User: How does a small helical protein grip a surface where greasy side chains lie among charged and polar ones, across both helices and strands? The target is ribosome-binding factor A from the Bacteroidota/Chlorobiota group, and the binder is an 85-residue minibinder.

Target sequence: MGVLQEKISKLIQQELSMLFQKDEHYWFEGTMVSVSVVRVTADLSLAKVYISAFGKKKPQEILDILNEHVHEVRFALGNRIKNKVRKIPELRFYIDDSLEYAQKIDELLKN

Starting binder: SDIIEEVKEVKREIKELLEELPKDPEAEENRRAFKFLVVQFAQQLEMYEDADDERKGEILKALRKVLKGFKELLEELKEIREARQ

Here is the predicted structure of the unmutated complex.
């Protein structure tokens, strides 16, 4: 992945993490939602957003909510990053249950 | 900031209480909750270091929610310890 893709991926991860933590529309009620990684395509047209969730709603319920409101999420993201990118990528959401994510969590817990 | 130090203090206390618990389904759920909160704290802290003042305000608000989560978990763990005595 190129340097620009990495920077945009990290930017999107951070901004979506803030949006989901804020949960302005109260979609996630009692559910913590985090963005573990974002992978942007080389042409910067698509961002694959990997999420995890803990709480009242199951991860699949969170995924269904995000997919139902994907255009609203993308619009909010755009308002936060429009001055930093040429175009706002389309968003696709996935549940992150990877071994890589689990290993990262274990590393954080040791400190 | 005061809130970051408070999270660190509560996190330490939770860690100690979790070490006292057996490996049963309820304790594993509490460990999962703790792991999730630690991740959220780390992500917000990473953003905080380089943020401007407006951004820092936004992050501190998110950290207050994380702290609330940690405090709720701490309270739950204290109740479990008391019930086991």
């Amino acid at each position: 992945m190129g340097v620009l893709q990495e920077k945009i991926s990290k930017l999107i991860q951070q901004e979506l993490s803030m949006l989901f933590q804020k949960d302005e529309h109260y979609w996630f009620e009692g559910t913590m939602v985090s963005v573990s990684v974002v992978r942007v395509t080389a042409d910067l047209s698509l961002a694959k957003v990997y999420i995890s969730a803990f709480g009242k709603k199951k991860p699949q319920e969170i995924l269904d909510i995000l997919n139902e409101h994907v255009h609203e999420v993308r619009f909010a993201l755009g308002n936060r990053i429009k001055n930093k990118v040429r175009k706002i990528p389309e968003l696709r959401f996935y549940i992150d249950d990877s071994l890589e994510y689990a290993q990262k969590i274990d590393e954080l817990l040791k400190n | 900031s005061d809130i970051i130090e408070e999270v660190k203090e509560v996190k330490r206390e939770i860690k100690e209480l979790l070490e006292e618990l057996p490996k049963d389904p309820e304790a594993e759920e509490n460990r999962r909750a703790f792991k999730f909160l630690v991740v959220q704290f780390a992500q917000q802290l990473e953003m905080y270091e380089d943020a401007d003042d407006e951004r820092k305000g936004e992050i501190l608000k998110a950290l207050r929610k994380v702290l609330k989560g940690f405090k709720e978990l701490l309270e739950e763990l204290k109740e479990i310890r008391e019930a086991r005595q």

Advisor: It has to cover nonpolar surface without burying polar groups that lack partners. Every structure and binding outcome here is computed, and none is measured.

User: I can only afford variants that improve binding. Does E28R/A62G/V66A qualify?

Advisor: It doesn't; predicted binding falls sharply. In the binder's third helix, Ala62 hydrogen-bonds through its backbone to the target's Gln21, which Gly62 only grazes. Ala66 loses valine's faint touch on that residue, and position 28 has no steady contact either way. Glycine may also loosen the helix. The starting design remains the current lead.

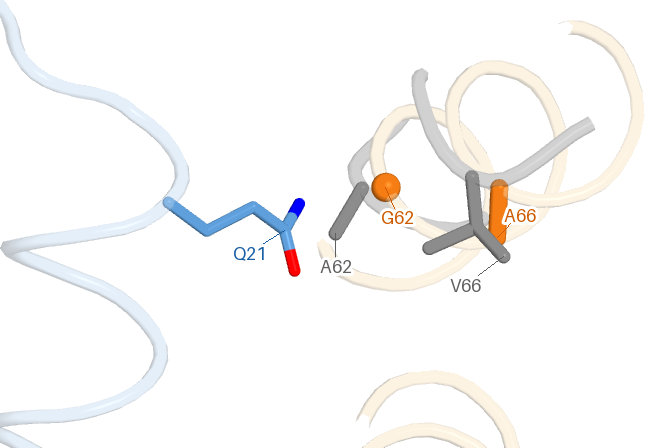
A62G and V66A near the target's Gln21, with old side chains gray, new ones orange and target residues blue. Only one of the repeated predictions is pictured each time, with dashes for its possible hydrogen bonds; a bond that most other predictions lack is treated as absent in the text.

User: Does E28R/V39R/Q44F compromise binding?

Advisor: No, it is a predicted improvement. In the second helix, Gln44 hardly reaches the target's Met18, whereas Phe44 lies against Ser17, Met18 and Gln21. Arg39 gives up valine's contact with the target's Ile105 and only brushes Ser36, while Arg28 makes no steady contact. A broad ring covering methionine is the likeliest benefit, though it isn't tested alone. This becomes the current lead, with all three replacements carried forward.

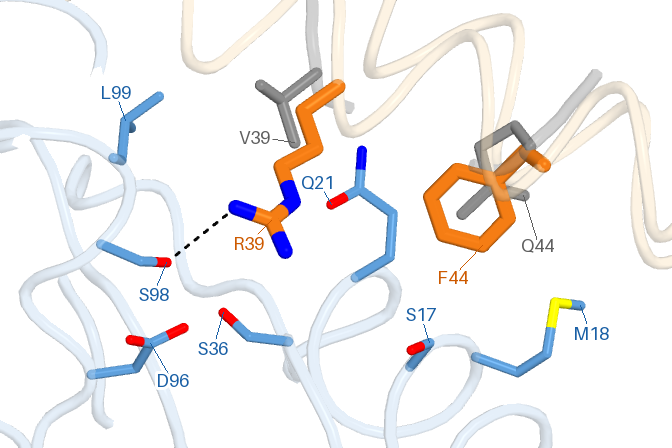
V39R and Q44F with the target's Ser17, Met18, Gln21 and Ser36.

User: Say whether R31Y/F36A/E46Q hurts or helps.

Advisor: It hurts predicted binding, and the pose shifts. The binder's Phe36 spans the target's strands at Met32, Val33, Ser34, Ser52, Ala53 and Phe54; alanine merely skims the serines. Gln46 loses glutamate's salt bridge to the target's Lys10. Tyr31 finds the target's Tyr101 and Ile105, apparently too little compensation.

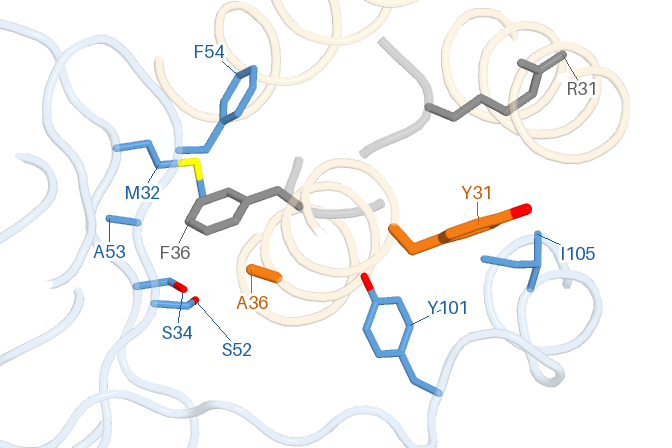
F36A and R31Y with the target's Ser34, Ser52, Phe54, Tyr101 and Ile105.

User: Does F36Y/L37Y/I59A earn a place in my budget?

Advisor: It doesn't; modelled binding goes down. Tyr36 keeps the target's Met32 through Ser34 but loses Ser52 through Phe54. Tyr37 meets Met32 just as leucine does, and Ala59 nearly lets go of the target's Met18, which isoleucine covers. Thinner packing at both patches may explain the decline.

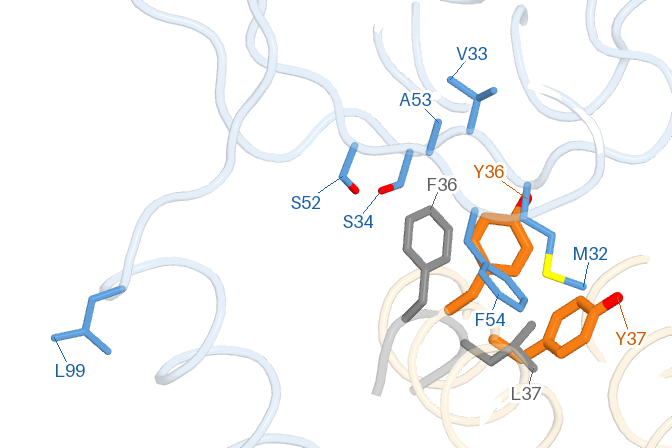
F36Y and L37Y with the target's Met32, Ser34, Ser52 and Phe54.

User: Does A33Y/L37W/R39L weaken binding relative to the current lead?

Advisor: Yes, it is predicted to. Tyr33 adds the target's Met32 to its Phe54 contact, Trp37 stays on Met32, and Leu39 exchanges a glancing touch on Ser36 for Tyr101 and Ile105. However, the binder's Phe36 loses the target's Ser52 and Ala53, so the added bulk may unseat it.

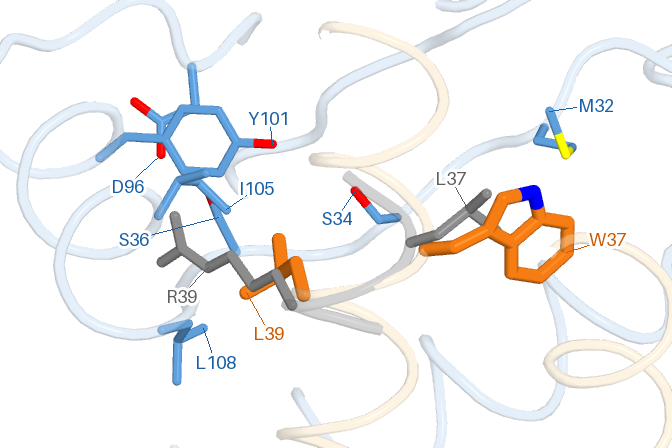
R39L and L37W with the target's Met32, Ser36, Tyr101 and Ile105.

User: Does F36K/F44L/E58F hurt or help?

Advisor: It hurts predicted binding badly, and no reliable pose emerges. Both interface phenylalanines go, along with Glu58, which rests on the target's Met18 and pairs with Arg80. Lysine is plausibly a poor fit for the largely nonpolar patch under position 36, but the new contacts are unknown.

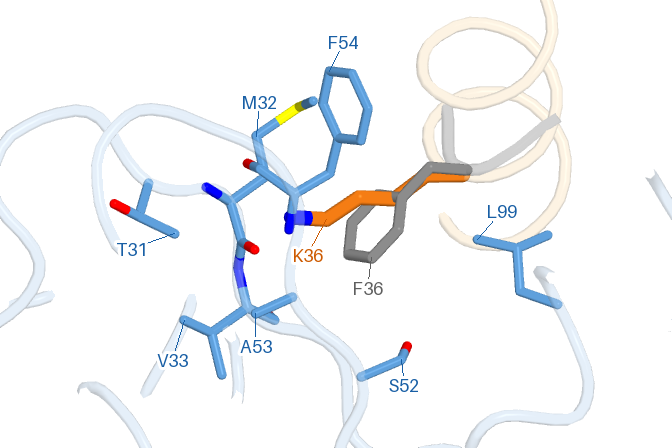
F36K laid onto the earlier design's pose, near the target's Met32, Val33 and Phe54.

User: Does E29L/K35Q/F44A qualify as an improvement?

Advisor: It doesn't; computed binding drops steeply. Leu29 sits more firmly on the target's Phe54 than glutamate does, but Gln35 forfeits lysine's salt bridge to Asp106. Ala44 has no steady contact, probably being too short to reach the target helix that phenylalanine covers.

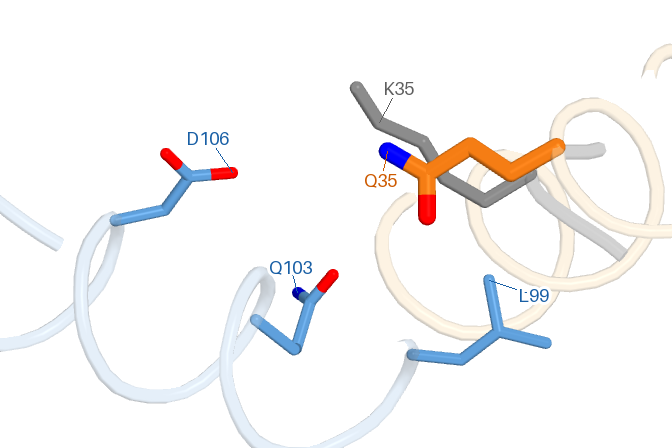
K35Q with the target's Leu99, Gln103 and Asp106.

User: Does A33V/Q43A/E46N compromise binding?

Advisor: Yes, severely, in the prediction. Val33 keeps alanine's contact with the target's Phe54. Ala43 cannot make glutamine's hydrogen bond to the backbone of the target's Val35, and the shorter, neutral Asn46 loses the salt bridge to Lys10. Those polar links may help position the second helix.

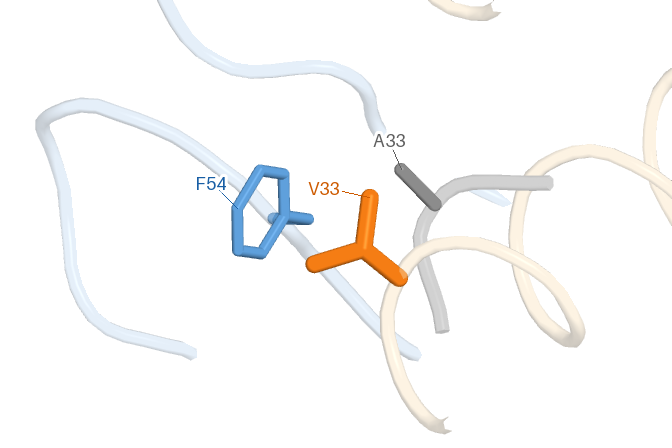
A33V beside the target's Phe54.

User: Which way does R55K/A62I/K65M move binding?

Advisor: Down, as modelled. Lys55 preserves arginine's salt bridge to the target's Glu15, and Ile62 adds contact with Lys22. But position 62 loses its backbone hydrogen bond to the target's Gln21, and Met65 cannot reproduce lysine's bonds to the backbone of Gln21 and Lys22. Greasy contact seems a poor substitute here.

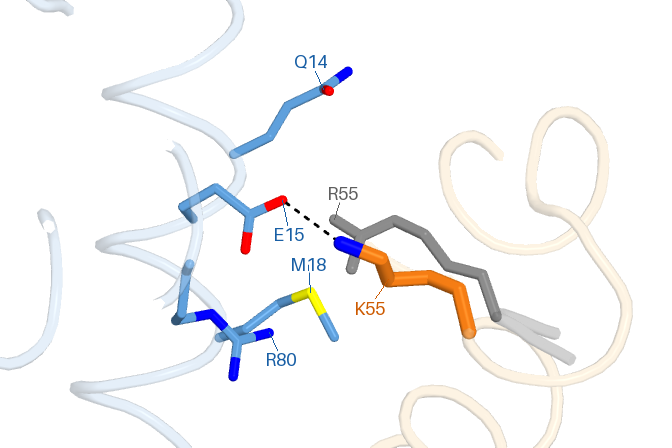
R55K with the target's Glu15, Met18 and Arg80.

User: Is F44M/A62L/K65Q worth my budget?

Advisor: It isn't; expected binding declines. Leu62 retains the backbone bond to the target's Gln21 and reaches Lys22, while Gln65 bonds to Gln21 but loses Lys22. Met44 only brushes Gln21, suggesting that a flexible chain covers the Ser17 and Met18 surface less well than a flat ring.

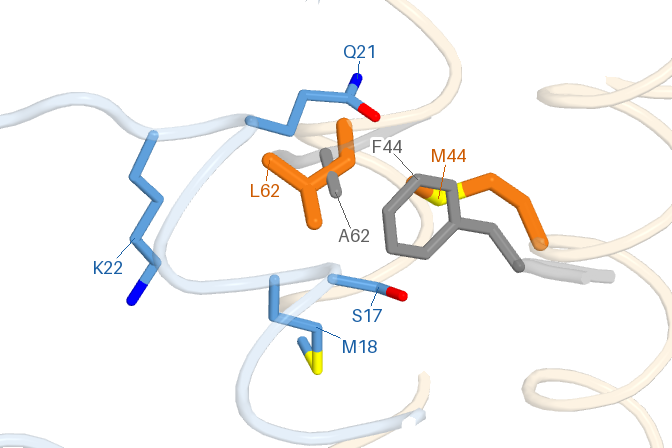
A62L and F44M with the target's Ser17, Met18, Gln21 and Lys22.

User: Does F36S/F44L/K65R set binding back?

Advisor: Yes, a long way, by prediction. Ser36 on the binder retains only Met32 and Phe54 of the target's strand patch, and Leu44 scarcely meets Met18. Arg65 still hydrogen-bonds to the target's Gln21, so shrinking both rings is the more likely cause.

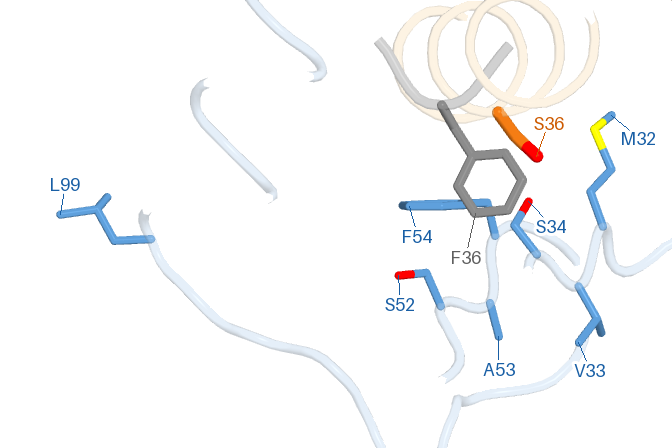
F36S with the target's Met32, Ser34, Ser52 and Phe54.

User: Say whether E29F/F36L/F44I helps or hurts.

Advisor: It hurts, with a large predicted loss. Phe29 gains a firmer hold on the target's Phe54. Leu36 touches Met32, Phe54 and Leu99 but misses the rest of the strand patch, and Ile44 has no steady partner. Hydrophobicity alone appears insufficient at 36 and 44; shape probably matters too.

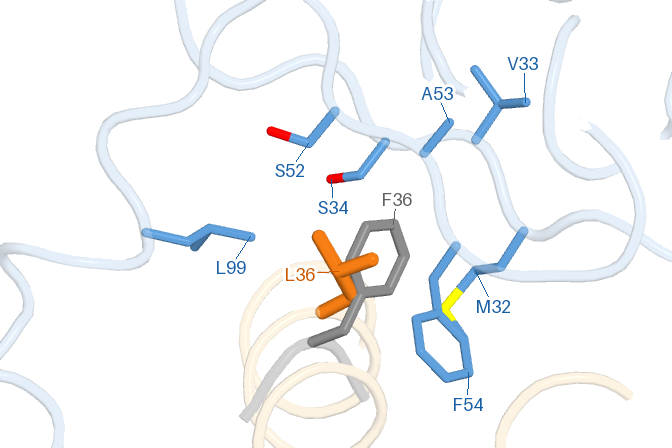
F36L with the target's Met32, Phe54 and Leu99.

User: Does Q40S/R55S/E58Q make the cut?

Advisor: It doesn't; predicted binding is much weaker. Ser40 loses glutamine's hydrogen bond to the target's Gln21. Ser55 and Gln58 give up the salt bridges to the target's Glu15 and Arg80, although Gln58 bonds to the backbone of Met18. The binder's Phe44 also slips off Met18, so the charge pairs may support nearby packing.

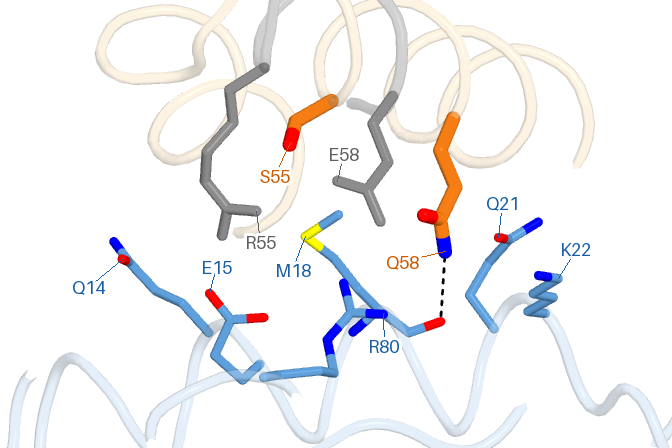
E58Q and R55S with the target's Glu15, Met18 and Arg80.

User: Does Q43I/I59T/K65L compromise binding?

Advisor: Yes, according to the prediction. Ile43 trades the hydrogen bond to the target's Val35 backbone for contact with Ser17. The smaller, more polar Thr59 hardly touches the target's Met18, and Leu65 stays against Gln21 without lysine's hydrogen bonds. Any of these losses could contribute.

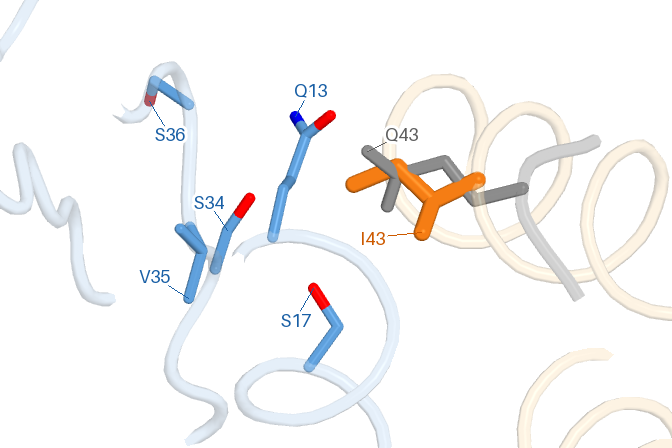
Q43I with the target's Ser17, Val35 and Ser36.

User: Does R32Y/A33G/K35F hurt or help?

Advisor: It helps predicted binding. Tyr32 keeps arginine's contact with the target's Phe54, adds Leu99 and Glu100, and hydrogen-bonds to the backbone of Ala53. Gly33 eases away from Phe54, while Phe35 trades the Asp106 salt bridge for packing against Gln103. The binder's Arg39 now bonds to the target's Ser52 and pairs with Asp96. The rings may seat this helix better, though no replacement can be credited alone. All three carry forward in what is now the current lead.

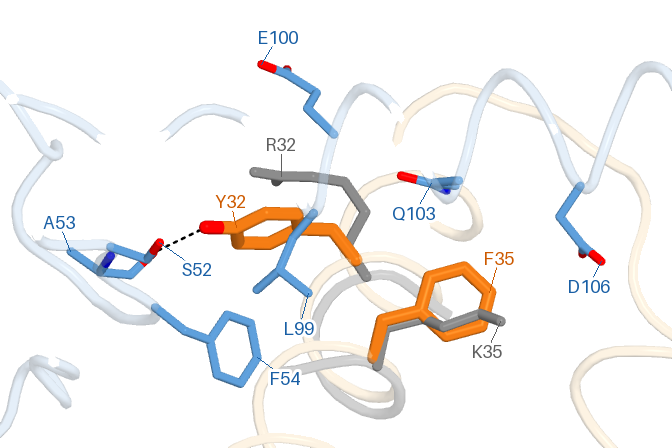
R32Y and K35F with the target's Ala53, Phe54, Leu99, Glu100 and Gln103.

User: Does F35Y/F44H/V66A qualify for my budget?

Advisor: It doesn't; computed binding goes down. Tyr35 stays on the target's Gln103 and adds a hydrogen bond to Asp106, while Ala66 gives up only a faint touch on Gln21. His44 just skims Ser17, Met18 and Gln21, so its smaller, more polar ring is the main suspect.

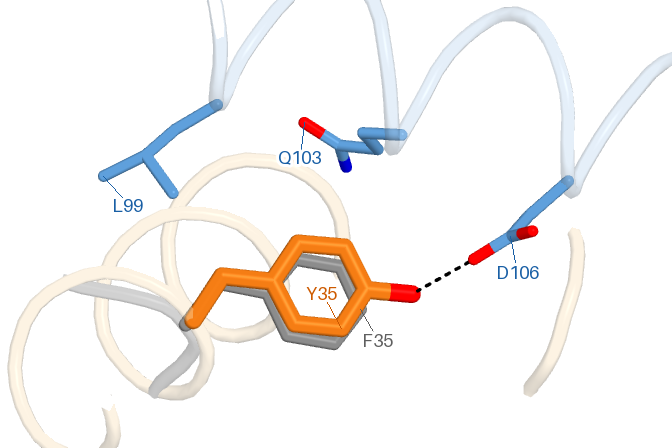
F35Y with the target's Leu99, Gln103 and Asp106.

User: Does E29L/M47N/E58W cost any binding?

Advisor: Yes, a great deal is predicted to go. Leu29 remains marginal. Asn47 hydrogen-bonds to the target's Gln14 but abandons methionine's contact with Met18. Trp58 lies on Met18 and Lys22 yet cannot pair with Arg80, and the binder's Phe44 loses Met18. Disruption around that target methionine is a plausible cause.

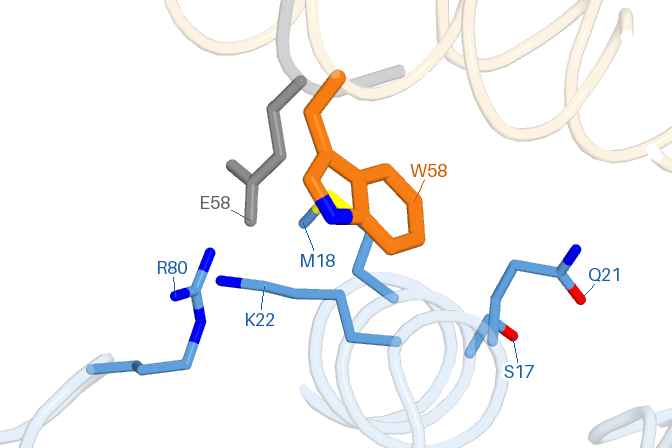
E58W with the target's Met18, Lys22 and Arg80.

User: Say whether Y32W/F35Y/R39D hurts or helps.

Advisor: It hurts in the model, and the binder shifts position. Trp32 keeps none of tyrosine's contacts, and Tyr35 moves from the target's Gln103 to Ile105. Asp39 pairs with the target's Lys104, surrendering arginine's links to Ser52, Asp96, Ser98 and Leu99. Reversing the charge near Asp96 may encourage the shift.

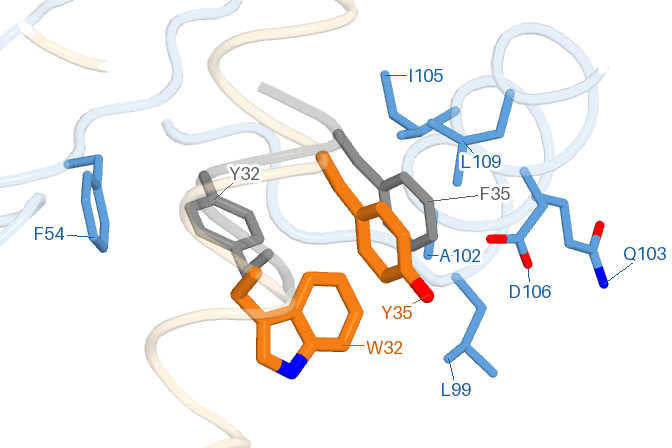
Y32W and F35Y with the target's Phe54, Leu99, Gln103 and Ile105.

User: Is K23R/F36Y/R55Q an improvement I should pay for?

Advisor: It isn't; predicted binding falls far. Arg23, in a binder loop, settles more firmly on the target's Lys110. Tyr36 keeps most of phenylalanine's contacts and adds hydrogen bonds to Met32 and Ser34, while Gln55 loses the salt bridge to Glu15. That loss and the cost of burying a hydroxyl may contribute, but the contacts don't fully explain so large a drop.

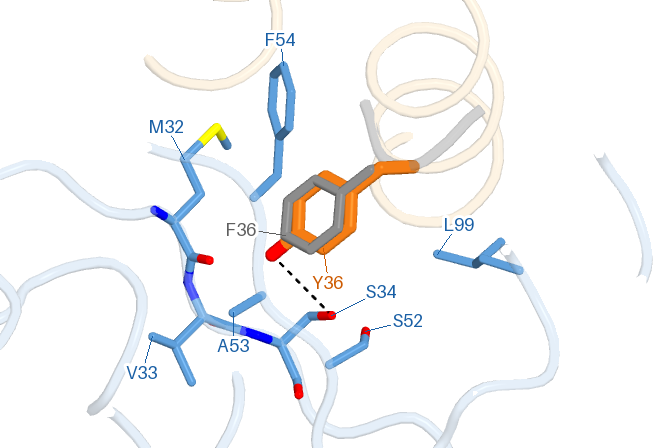
F36Y with the target's Met32, Ser34, Ser52 and Phe54.

User: Which design comes out best overall?

Advisor: The one carrying E28R/R32Y/A33G/K35F/V39R/Q44F. Its predicted binding is far better than the starting design's, and its interface is modelled with confidence.

Final binder: SDIIEEVKEVKREIKELLEELPKDPEARENRYGFFFLVRQFAQFLEMYEDADDERKGEILKALRKVLKGFKELLEELKEIREARQ

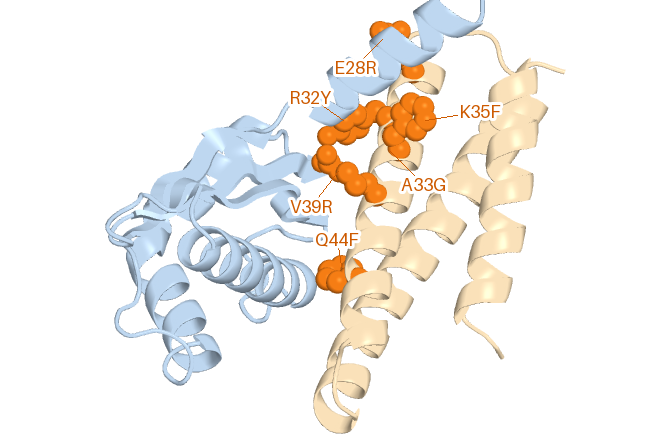
The final complex, with the target pale blue, the binder pale orange and side chains that differ from the start as orange spheres.

User: What does this target want from a binder?

Advisor: The predictions favor two phenylalanines on the binder's second helix: Phe36 on the target's strands around Met32 and Phe54, and Phe44 against Ser17, Met18 and Gln21. The binder's Met47 and Ile59 add nonpolar cover over Met18. Rings at 32 and 35 extend the interface, with tyrosine reaching the target's Ala53 backbone and Leu99, and phenylalanine lying on Gln103.

They also favor complementary charges: binder Arg39 with target Asp96, Arg55 with Glu15, Glu58 with Arg80, and Arg28 with Glu107. Near the target's Gln21, they prefer a small alanine at 62 and a hydrogen-bonding lysine at 65.

Avoid replacing Phe36 or Phe44, even with similar rings, removing the charges at 39, 55 or 58, or trading hydrogen bonds for greasy bulk. Since the replacements always come in groups, each preference is an inference about predicted binding.